Client: I have a nanobody designed against a DUF2934 domain-containing protein from Chromatiaceae.

The target sequence is: MTAETFTVTSPNAEERHSMIAVAAYFLAEQRGFLPGEAERDWELAEHQIECMLERLRQAGKPTEGLSATDIRNALRLLSD

The starting nanobody is: EVQLVESGGGLVQPGGSLRLSCAASGRTSDLLTMAWFRQAPGQEREFVAGINLVLGRTLYADSVRGRFTNSRDNSKNTLYLQMNSLRAEDTAVYYCAATDKLIFRPSVKESYMQYWGQGTLVTVSS

Co-folded model of the target and the binder:
């Protein structure tokens, strides 16, 4: 009996960083790339990307091949 | 929608260099990845090099790593492939491709690509 029968695949740290960076870029784009907000954009992007990844995991959906639309939609689901 | 036009192909001797260009036009704002593929006669089209358009991060097939370099001109939506130390095995039609998807690995499936150029022939021959 093997100890490892199935593994849920999730993005590694480099892949997560890339998704967050794209999301942060979209947030900066919305503000016309005004300086001084990069840290805030990153924190918000990180939160929204993690929420998106959690929804995909719960739905059993892959995170491979995420599009610009997927990421923009994750950002549009911000509350407040 | 998006149009890709390759240029720069030609005949070159082994050990030589060549630079390919791919100009993207149309609705390019949602593109996240541009890439080069190549197809030799009788072979499947294979990934050569890719670039993330937001981060500038590049990916290369093992067969070209260290010899080929992707770069881009953000102001002109143009992707370049600098090919150095060319070998006979590099002879192929080179295609520019683009997608709105993030690509993390050199083993990129061509089915992820949404737009394709017409191709430019590179011949490496004595």
């Amino acid at each position: 009996m093997t100890a490892e029968t199935f593994t849920v695949t999730s993005p590694n740290a480099e892949e997560r960083h890339s998704m967050i960076a794209v999301a942060a870029y979209f947030l900066a784009e919305q503000r016309g790339f005004l300086p001084g907000e990069a840290e805030r954009d990153w924190e918000l992007a990180e939160h929204q990307i993690e929420c998106m990844l959690e929804r995909l995991r719960q739905a059993g959906k892959p995170t491979e091949g995420l599009s610009a639309t997927d990421i923009r939609n994750a950002l549009r689901l911000l509350s407040d | 929608e998006v149009q890709l036009v390759e240029s720069g192909g030609g005949l070159v001797q082994p050990g030589g260099s060549l630079r390919l260009s791919c100009a993207a036009s149309g609705r390019t704002s949602d593109l996240l990845t541009m890439a080069w593929f190549r197809q030799a006669p009788g072979q499947e089209r294979e990934f050569v090099a890719g670039i993330n358009l937001v981060l500038g991060r590049t990916l290369y097939a093992d067969s070209v790593r260290g010899r080929f370099t992707n770069s881009r001109d953000n102001s002109k939506n143009t992707l370049y492939l600098q090919m150095n130390s060319l070998r006979a095995e590099d002879t192929a039609v080179y295609y520019c491709a683009a997608t709105d998807k993030l690509i993390f690995r050199p083993s990129v499936k061509e089915s992820y690509m949404q737009y394709w150029g017409q191709g430019t022939l590179v011949t490496v021959s004595s």

How does it sit?

Consultant: All structures and binding outcomes here are computed, and none has been checked by experiment. Numbering runs sequentially along each chain, not by an antibody scheme.

CDR1 meets target Val22, Ala68 and Arg72, while CDR2 lies along the target helix spanning Glu14 to Tyr25. CDR3 touches that helix too, and forms backbone hydrogen bonds with target Leu66 and Ala68, where a loop runs into another helix.

Client: The first step makes Asp100Thr, Lys101Asp and Tyr112His in CDR3. What happens?

Consultant: Predicted binding is much weaker. In the parent sequence, Asp100 and Lys101 lie along target residues 65 to 68, and Tyr112 hydrogen-bonds to target Glu64. The variant has no reliable placement, so its contacts are unknown, but a new negative charge near Glu64 may be unwelcome.

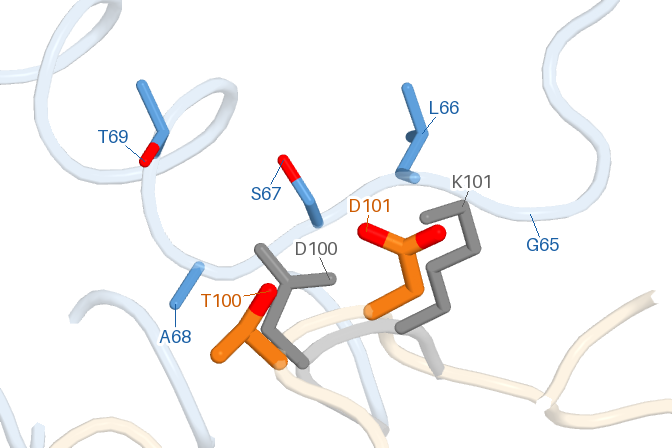
Lys101Asp and Asp100Thr, laid onto the earlier pose near target Gly65 to Thr69, with old side chains gray, new ones orange and target residues blue. Only one of the repeated predictions is pictured each time, with dashes for its possible hydrogen bonds; the text counts only contacts that most of the models share.

Client: What about Arg57Lys, Asp100Tyr and Phe104Trp?

Consultant: They are predicted to diminish binding sharply, leaving the pose uncertain. Arg57 normally bonds to target Glu14 and Ser18, and lysine has fewer hydrogen-bond donors to offer. Tryptophan may also be too large for Phe104's place against target Glu15, Ser18 and Met19.

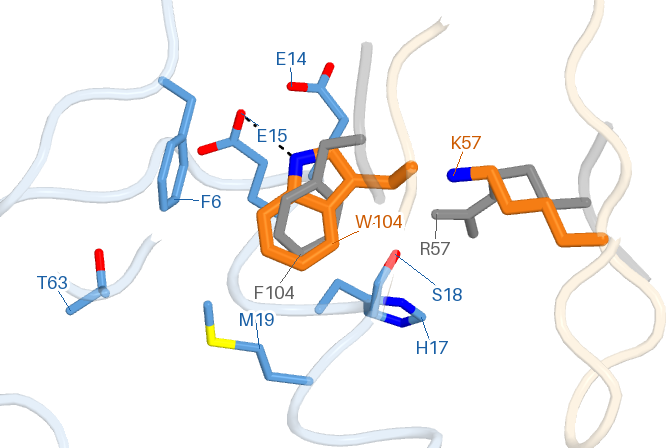
Phe104Trp and Arg57Lys near target Glu14, Glu15, Ser18 and Met19.

Client: And Arg57Lys with Leu102Pro and Phe104Glu?

Consultant: The modelled interaction gets far weaker, with no dependable pose. Leu102 rests on target Met19 and pairs its backbone with target Leu66, whereas proline has no backbone NH to donate. Glutamate at 104 would also bring like charge toward target Glu15.

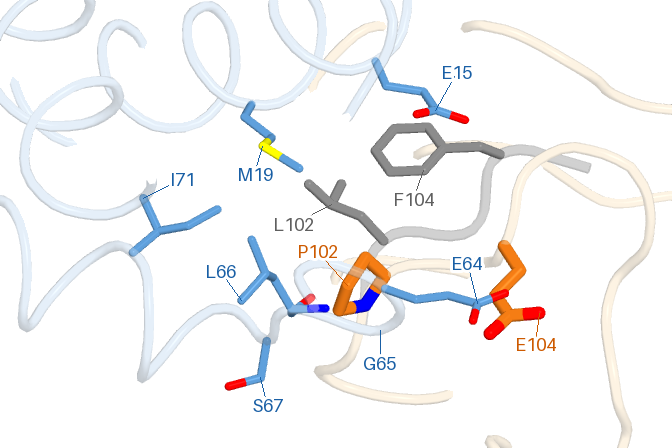
Leu102Pro and Phe104Glu, overlaid on the earlier pose near target Glu15, Met19 and Leu66.

Client: How does a step with Lys101Leu, Leu102Thr and Arg105Ala fare?

Consultant: Predicted binding is a great deal weaker, and the arrangement is unresolved. Alanine cannot make Arg105's salt bridge to target Glu15, and threonine offers target Met19 less hydrophobic surface. Losing two positive charges beside the target's glutamates plausibly contributes.

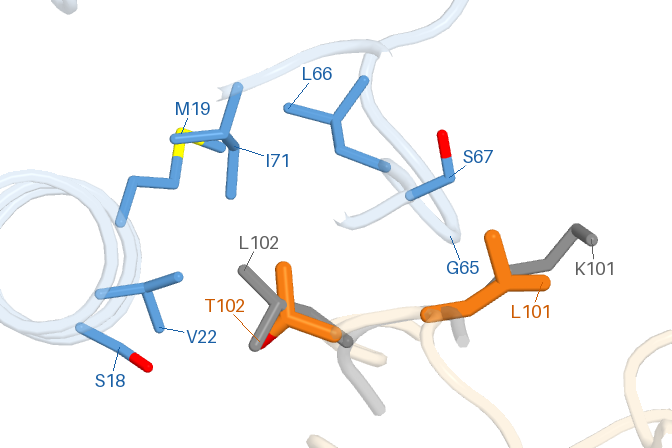
Leu102Thr and Lys101Leu near target Met19, Val22 and Gly65 to Ser67.

Client: Suppose the edits are Asp30Thr, Lys101Asn and Tyr112Phe.

Consultant: That set is predicted to diminish binding greatly. Threonine lacks the charge that pairs Asp30 with target Arg72, phenylalanine lacks Tyr112's hydroxyl, and asparagine is shorter than the lysine lining the target loop. Without a trustworthy pose, I cannot rank those losses.

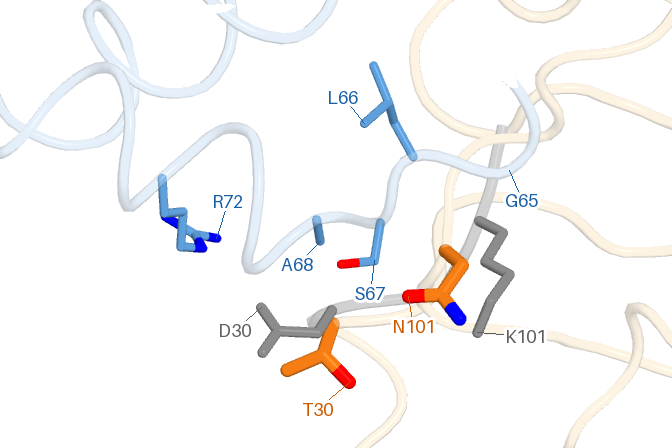
Lys101Asn and Asp30Thr, superimposed on the earlier pose near target Gly65 to Ala68 and Arg72.

Client: What do Ser29Arg, Leu32Met and Leu55Ala do?

Consultant: The modelled interaction gets weaker, though less severely, and again no clear pose emerges. Ser29 only grazes target Arg72, so an arginine there might be repelled. Flexible methionine may fit less snugly than Leu32 against target Val22 and Ala68, and alanine trims the side chain touching target Ser18 and Ala21.

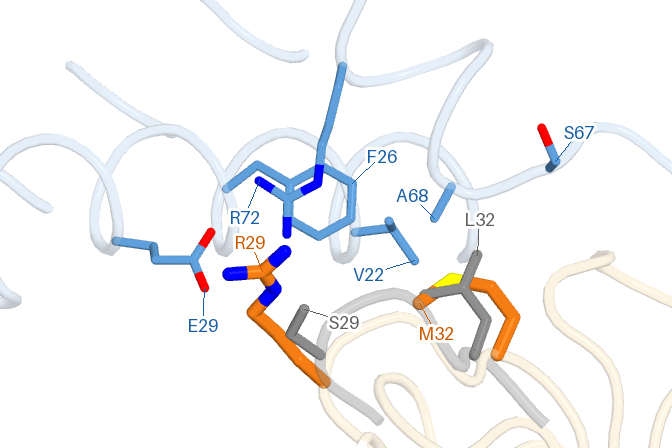
Leu32Met and Ser29Arg near target Val22, Ala68 and Arg72.

Client: And Asp30Leu, Leu55Phe and Phe104Tyr?

Consultant: Predicted binding is far weaker, with the nanobody's position in doubt. Leucine cannot form the salt bridge to target Arg72. The other edits add a ring beside target Ser18 and a hydroxyl to the ring that meets target Met19, either of which could disturb the fit.

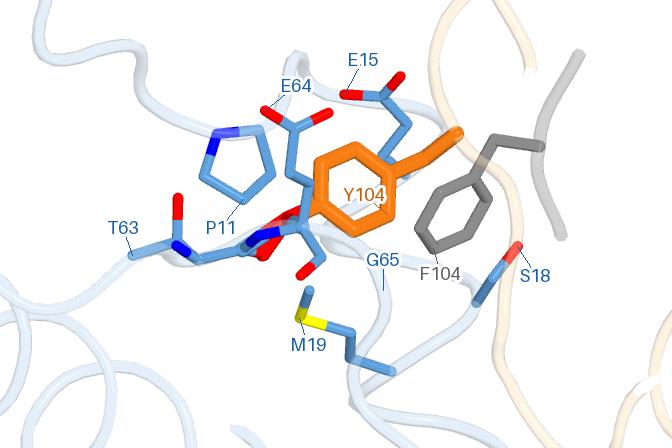
Phe104Tyr near target Glu15, Ser18, Met19 and Glu64.

Client: What comes of Val54Ile, Leu55Asp and Lys101Arg?

Consultant: Together they are predicted to boost binding greatly, and this becomes the parent sequence. Ile54 keeps valine's contacts with target Val22 and Tyr25, with a little more hydrophobic bulk. Asp55 gives up leucine's contact with target Ala21 but hydrogen-bonds to target Ser18. Arg101 still lies along the target loop and now hydrogen-bonds to the backbone of its Gly65.

Client: Does anything else shift?

Consultant: Leu102 gains contact with target Val22 and a backbone hydrogen bond to target Gly65. Arg105 forms a salt bridge with target Glu64, while Tyr112 loses its hydrogen bond to that residue. CDR3 seems better seated, but no single edit can take the credit.

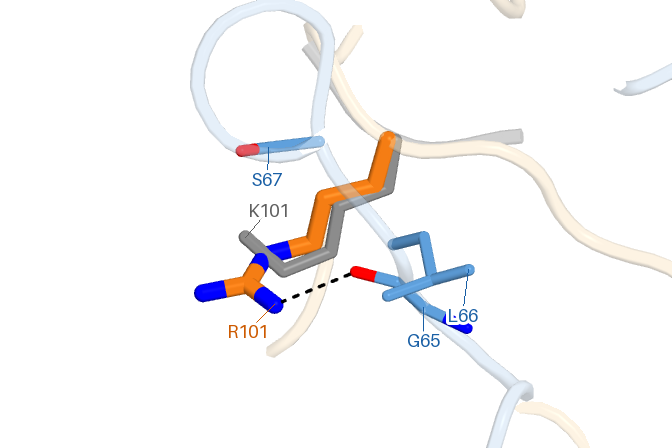
Lys101Arg beside target Gly65, Leu66 and Ser67.

Client: From that parent sequence, what about Asp30Ser, Leu32Val and Leu102Thr?

Consultant: The modelled interaction gets much weaker, and no pose is convincing. Both leucines touch target Val22, so shortening them together may leave that hydrophobic patch poorly covered. Serine also removes the charge facing target Arg72.

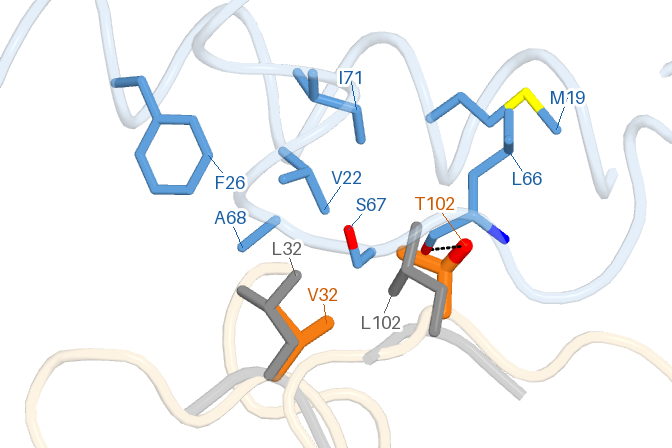
Leu102Thr and Leu32Val near target Met19, Val22 and Ala68.

Client: And Leu32Phe, Leu102Phe and Phe104Tyr?

Consultant: These are predicted to diminish binding heavily, with no settled placement. The larger rings may crowd target Met19 and Val22. Since smaller replacements for the leucines also fare poorly, shape probably matters as well as hydrophobicity.

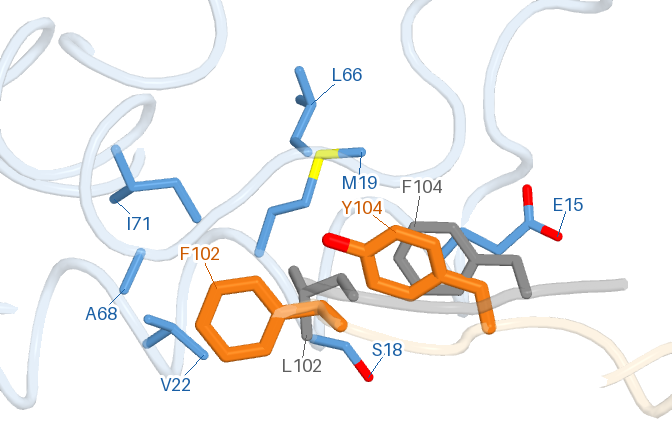
Leu102Phe and Phe104Tyr near target Glu15, Met19, Val22 and Leu66.

Client: How about Ile54Arg, Asp100Arg and Phe104Trp?

Consultant: Predicted binding is much weaker, and the pose is unreliable. Ile54's hydrophobic seat on target Val22 and Tyr25 seems a poor home for a charge. The other edits add bulk where Asp100 bonds to target Ala68 and where Phe104 meets the helix.

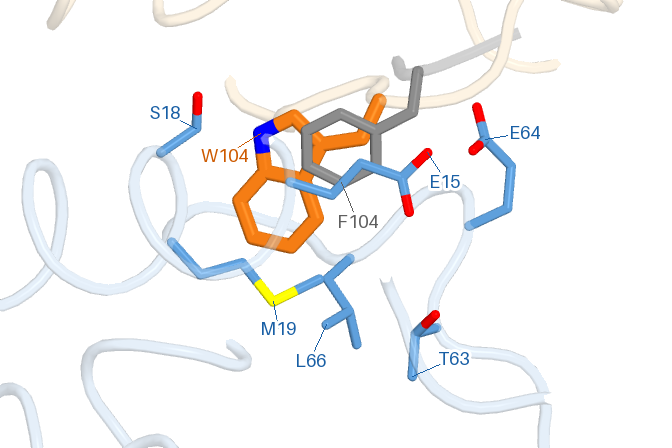
Phe104Trp, placed on the earlier pose near target Glu15, Ser18 and Met19.

Client: What does the step with Asp100Ser, Phe104Lys and Tyr112Gln give?

Consultant: A far weaker modelled interaction, with no well-defined pose. Two aromatic rings go, Phe104 from the target helix and Tyr112 from target Glu64 and Gly65. Lysine might pair with target Glu15, but would hardly replace a flat ring against target Met19.

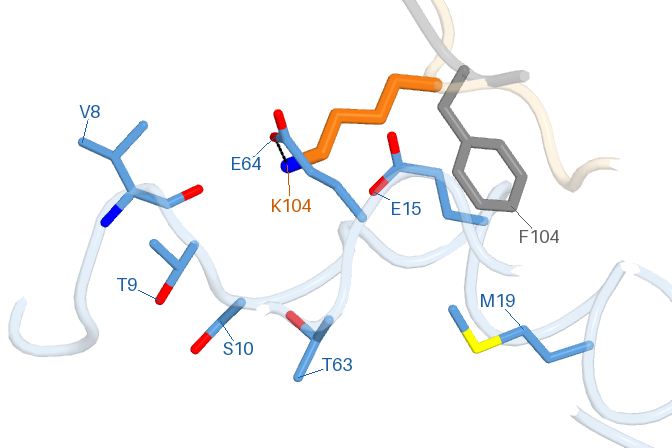
Phe104Lys near target Glu15, Met19 and Glu64.

Client: And Asp55Phe, Arg57Lys and Arg105Lys?

Consultant: Predicted binding is substantially weaker. Phe55 leans on target Ala21 and Val22, and Lys57 forms a salt bridge with target Glu14, but neither keeps its predecessor's hydrogen bond to target Ser18. Lys105 loses the bridge to target Glu64 and only brushes target Glu15. Preserving charge appears not to be enough here.

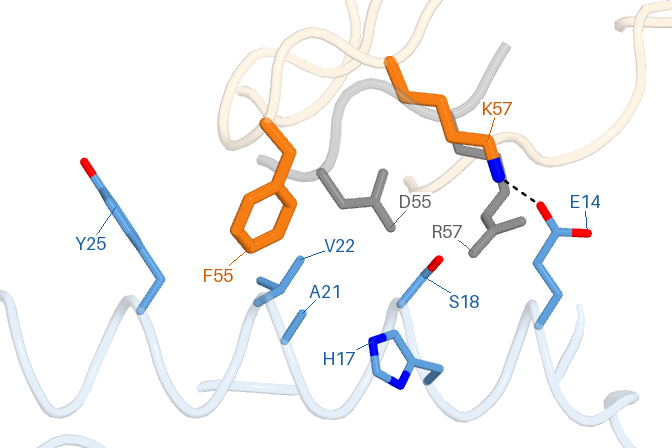
Asp55Phe and Arg57Lys near target Glu14, Ser18, Ala21 and Val22.

Client: What of Ile103Lys, Arg105Lys and Tyr112Pro?

Consultant: They are predicted to diminish binding by a wide margin. Lys103, like isoleucine, only skims target Glu64. Lys105 again fails to keep arginine's salt bridge there, and Pro112 has no lasting contact where tyrosine met target Glu64 and Gly65. Arginine's longer, forked end may reach the glutamate more readily.

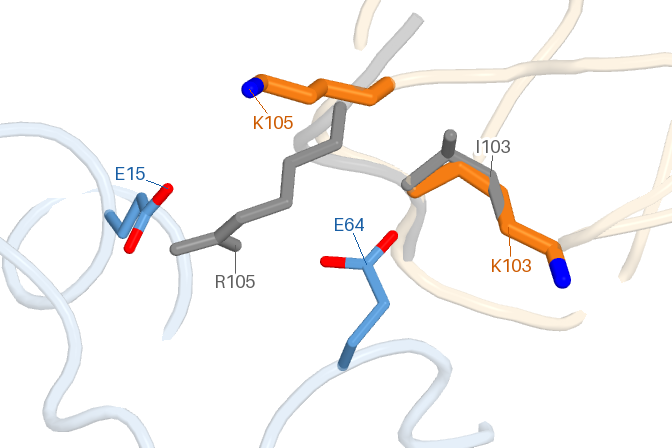
Arg105Lys and Ile103Lys near target Glu15 and Glu64.

Client: Now Arg57Asn, Asp100Thr and Phe104His?

Consultant: The modelled interaction gets a lot weaker. Thr100 keeps the backbone bond to target Ala68. Asn57, however, loses the hydrogen bond to target Ser18, and His104 retains target Glu15 and Met19 but no longer packs against Ser18. That loosening on the helix is a likely cause.

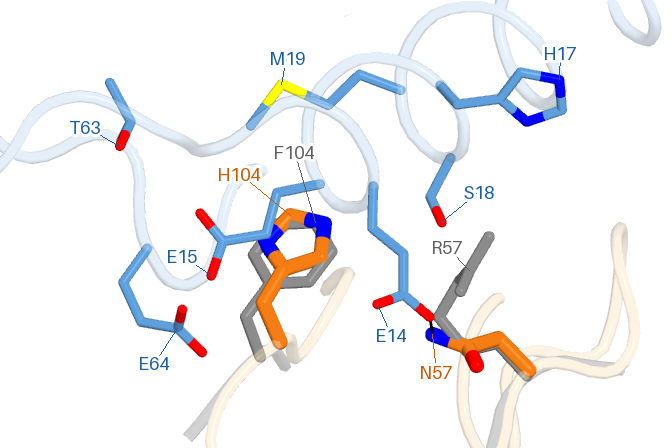
Phe104His and Arg57Asn near target Glu14, Glu15, Ser18 and Met19.

Client: What happens with Asn52Ile, Ile103Leu and Val108Ser?

Consultant: Predicted binding is stronger, so these edits carry forward into the parent sequence. Ile52 loses asparagine's faint contact with target Ser18 and Val22, Leu103 just grazes target Glu64 and Gly65, and position 108 has no persistent contact before or after. Nearby, Ile54 now reaches target Ala21. The contacts explain little of the gain, which may come from how the loops are supported.

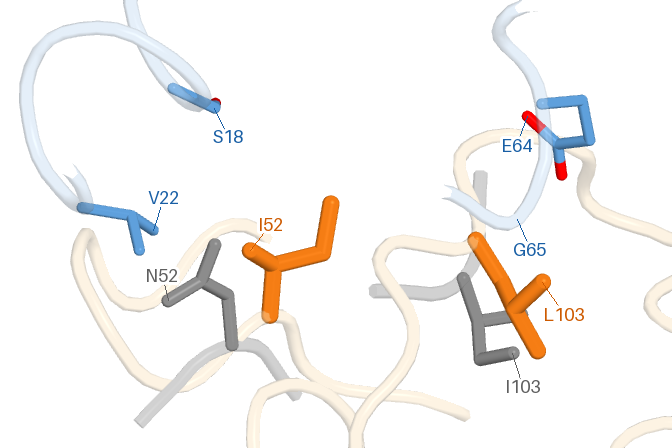
Asn52Ile and Ile103Leu near target Ser18, Val22, Glu64 and Gly65.

Client: And Leu103Gly, Phe104Pro and Tyr112Leu?

Consultant: That combination is predicted to diminish binding steeply, and the pose becomes uncertain. Proline removes Phe104's ring from the target helix and could disrupt the backbone hydrogen bond it now makes to target Glu64. Glycine may loosen CDR3, while Tyr112 has no stable target contact left to lose.

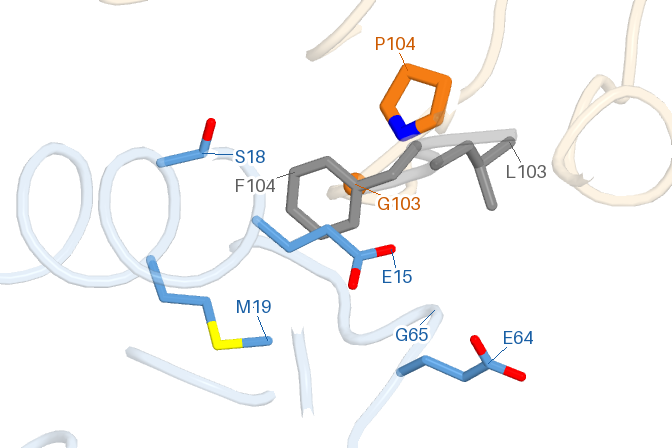
Phe104Pro and Leu103Gly near target Glu15, Met19, Glu64 and Gly65.

Client: Which design comes out best?

Consultant: The one carrying Asn52Ile, Val54Ile, Leu55Asp, Lys101Arg, Ile103Leu and Val108Ser. Its predicted binding is far stronger than the starting design's, though confidence in the interface is only moderate.

Its sequence is: EVQLVESGGGLVQPGGSLRLSCAASGRTSDLLTMAWFRQAPGQEREFVAGIILIDGRTLYADSVRGRFTNSRDNSKNTLYLQMNSLRAEDTAVYYCAATDRLLFRPSSKESYMQYWGQGTLVTVSS

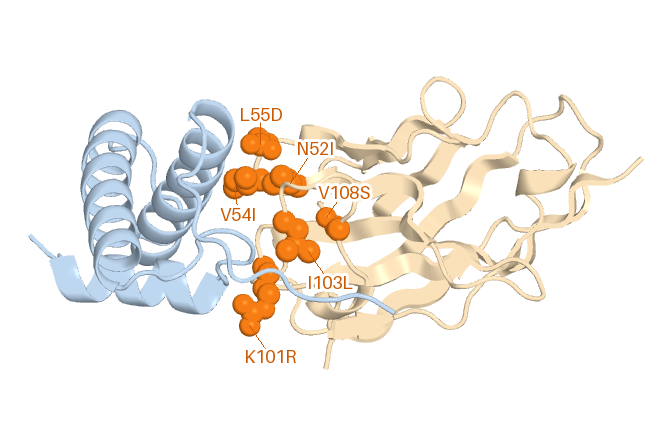
The final complex, with the target pale blue, the nanobody pale orange and side chains that differ from the start as orange spheres.

Client: So what does this target want from a binder?

Consultant: The predictions favor hydrophobic cover for target Met19, Ala21, Val22 and Tyr25, shared among the nanobody's Leu32, Ile54, Leu102 and Phe104. Around that patch they favor matched polar partners: Asp30 for target Arg72, Asp55 for target Ser18, Arg57 for target Glu14 and Ser18, and Arg105 for target Glu15 and Glu64. They also favor a CDR3 that hydrogen-bonds along target residues 64 to 68, through Arg101 and the backbone of Asp100, Leu102 and Phe104.

The predictions argue against replacing Leu32, Leu102 or Phe104, even with similar residues, and against lysine at 57 or 105, proline in CDR3, or losing the charge at 30 or 101. Because every step combines edits, these are patterns across variants, and no single position's contribution is established.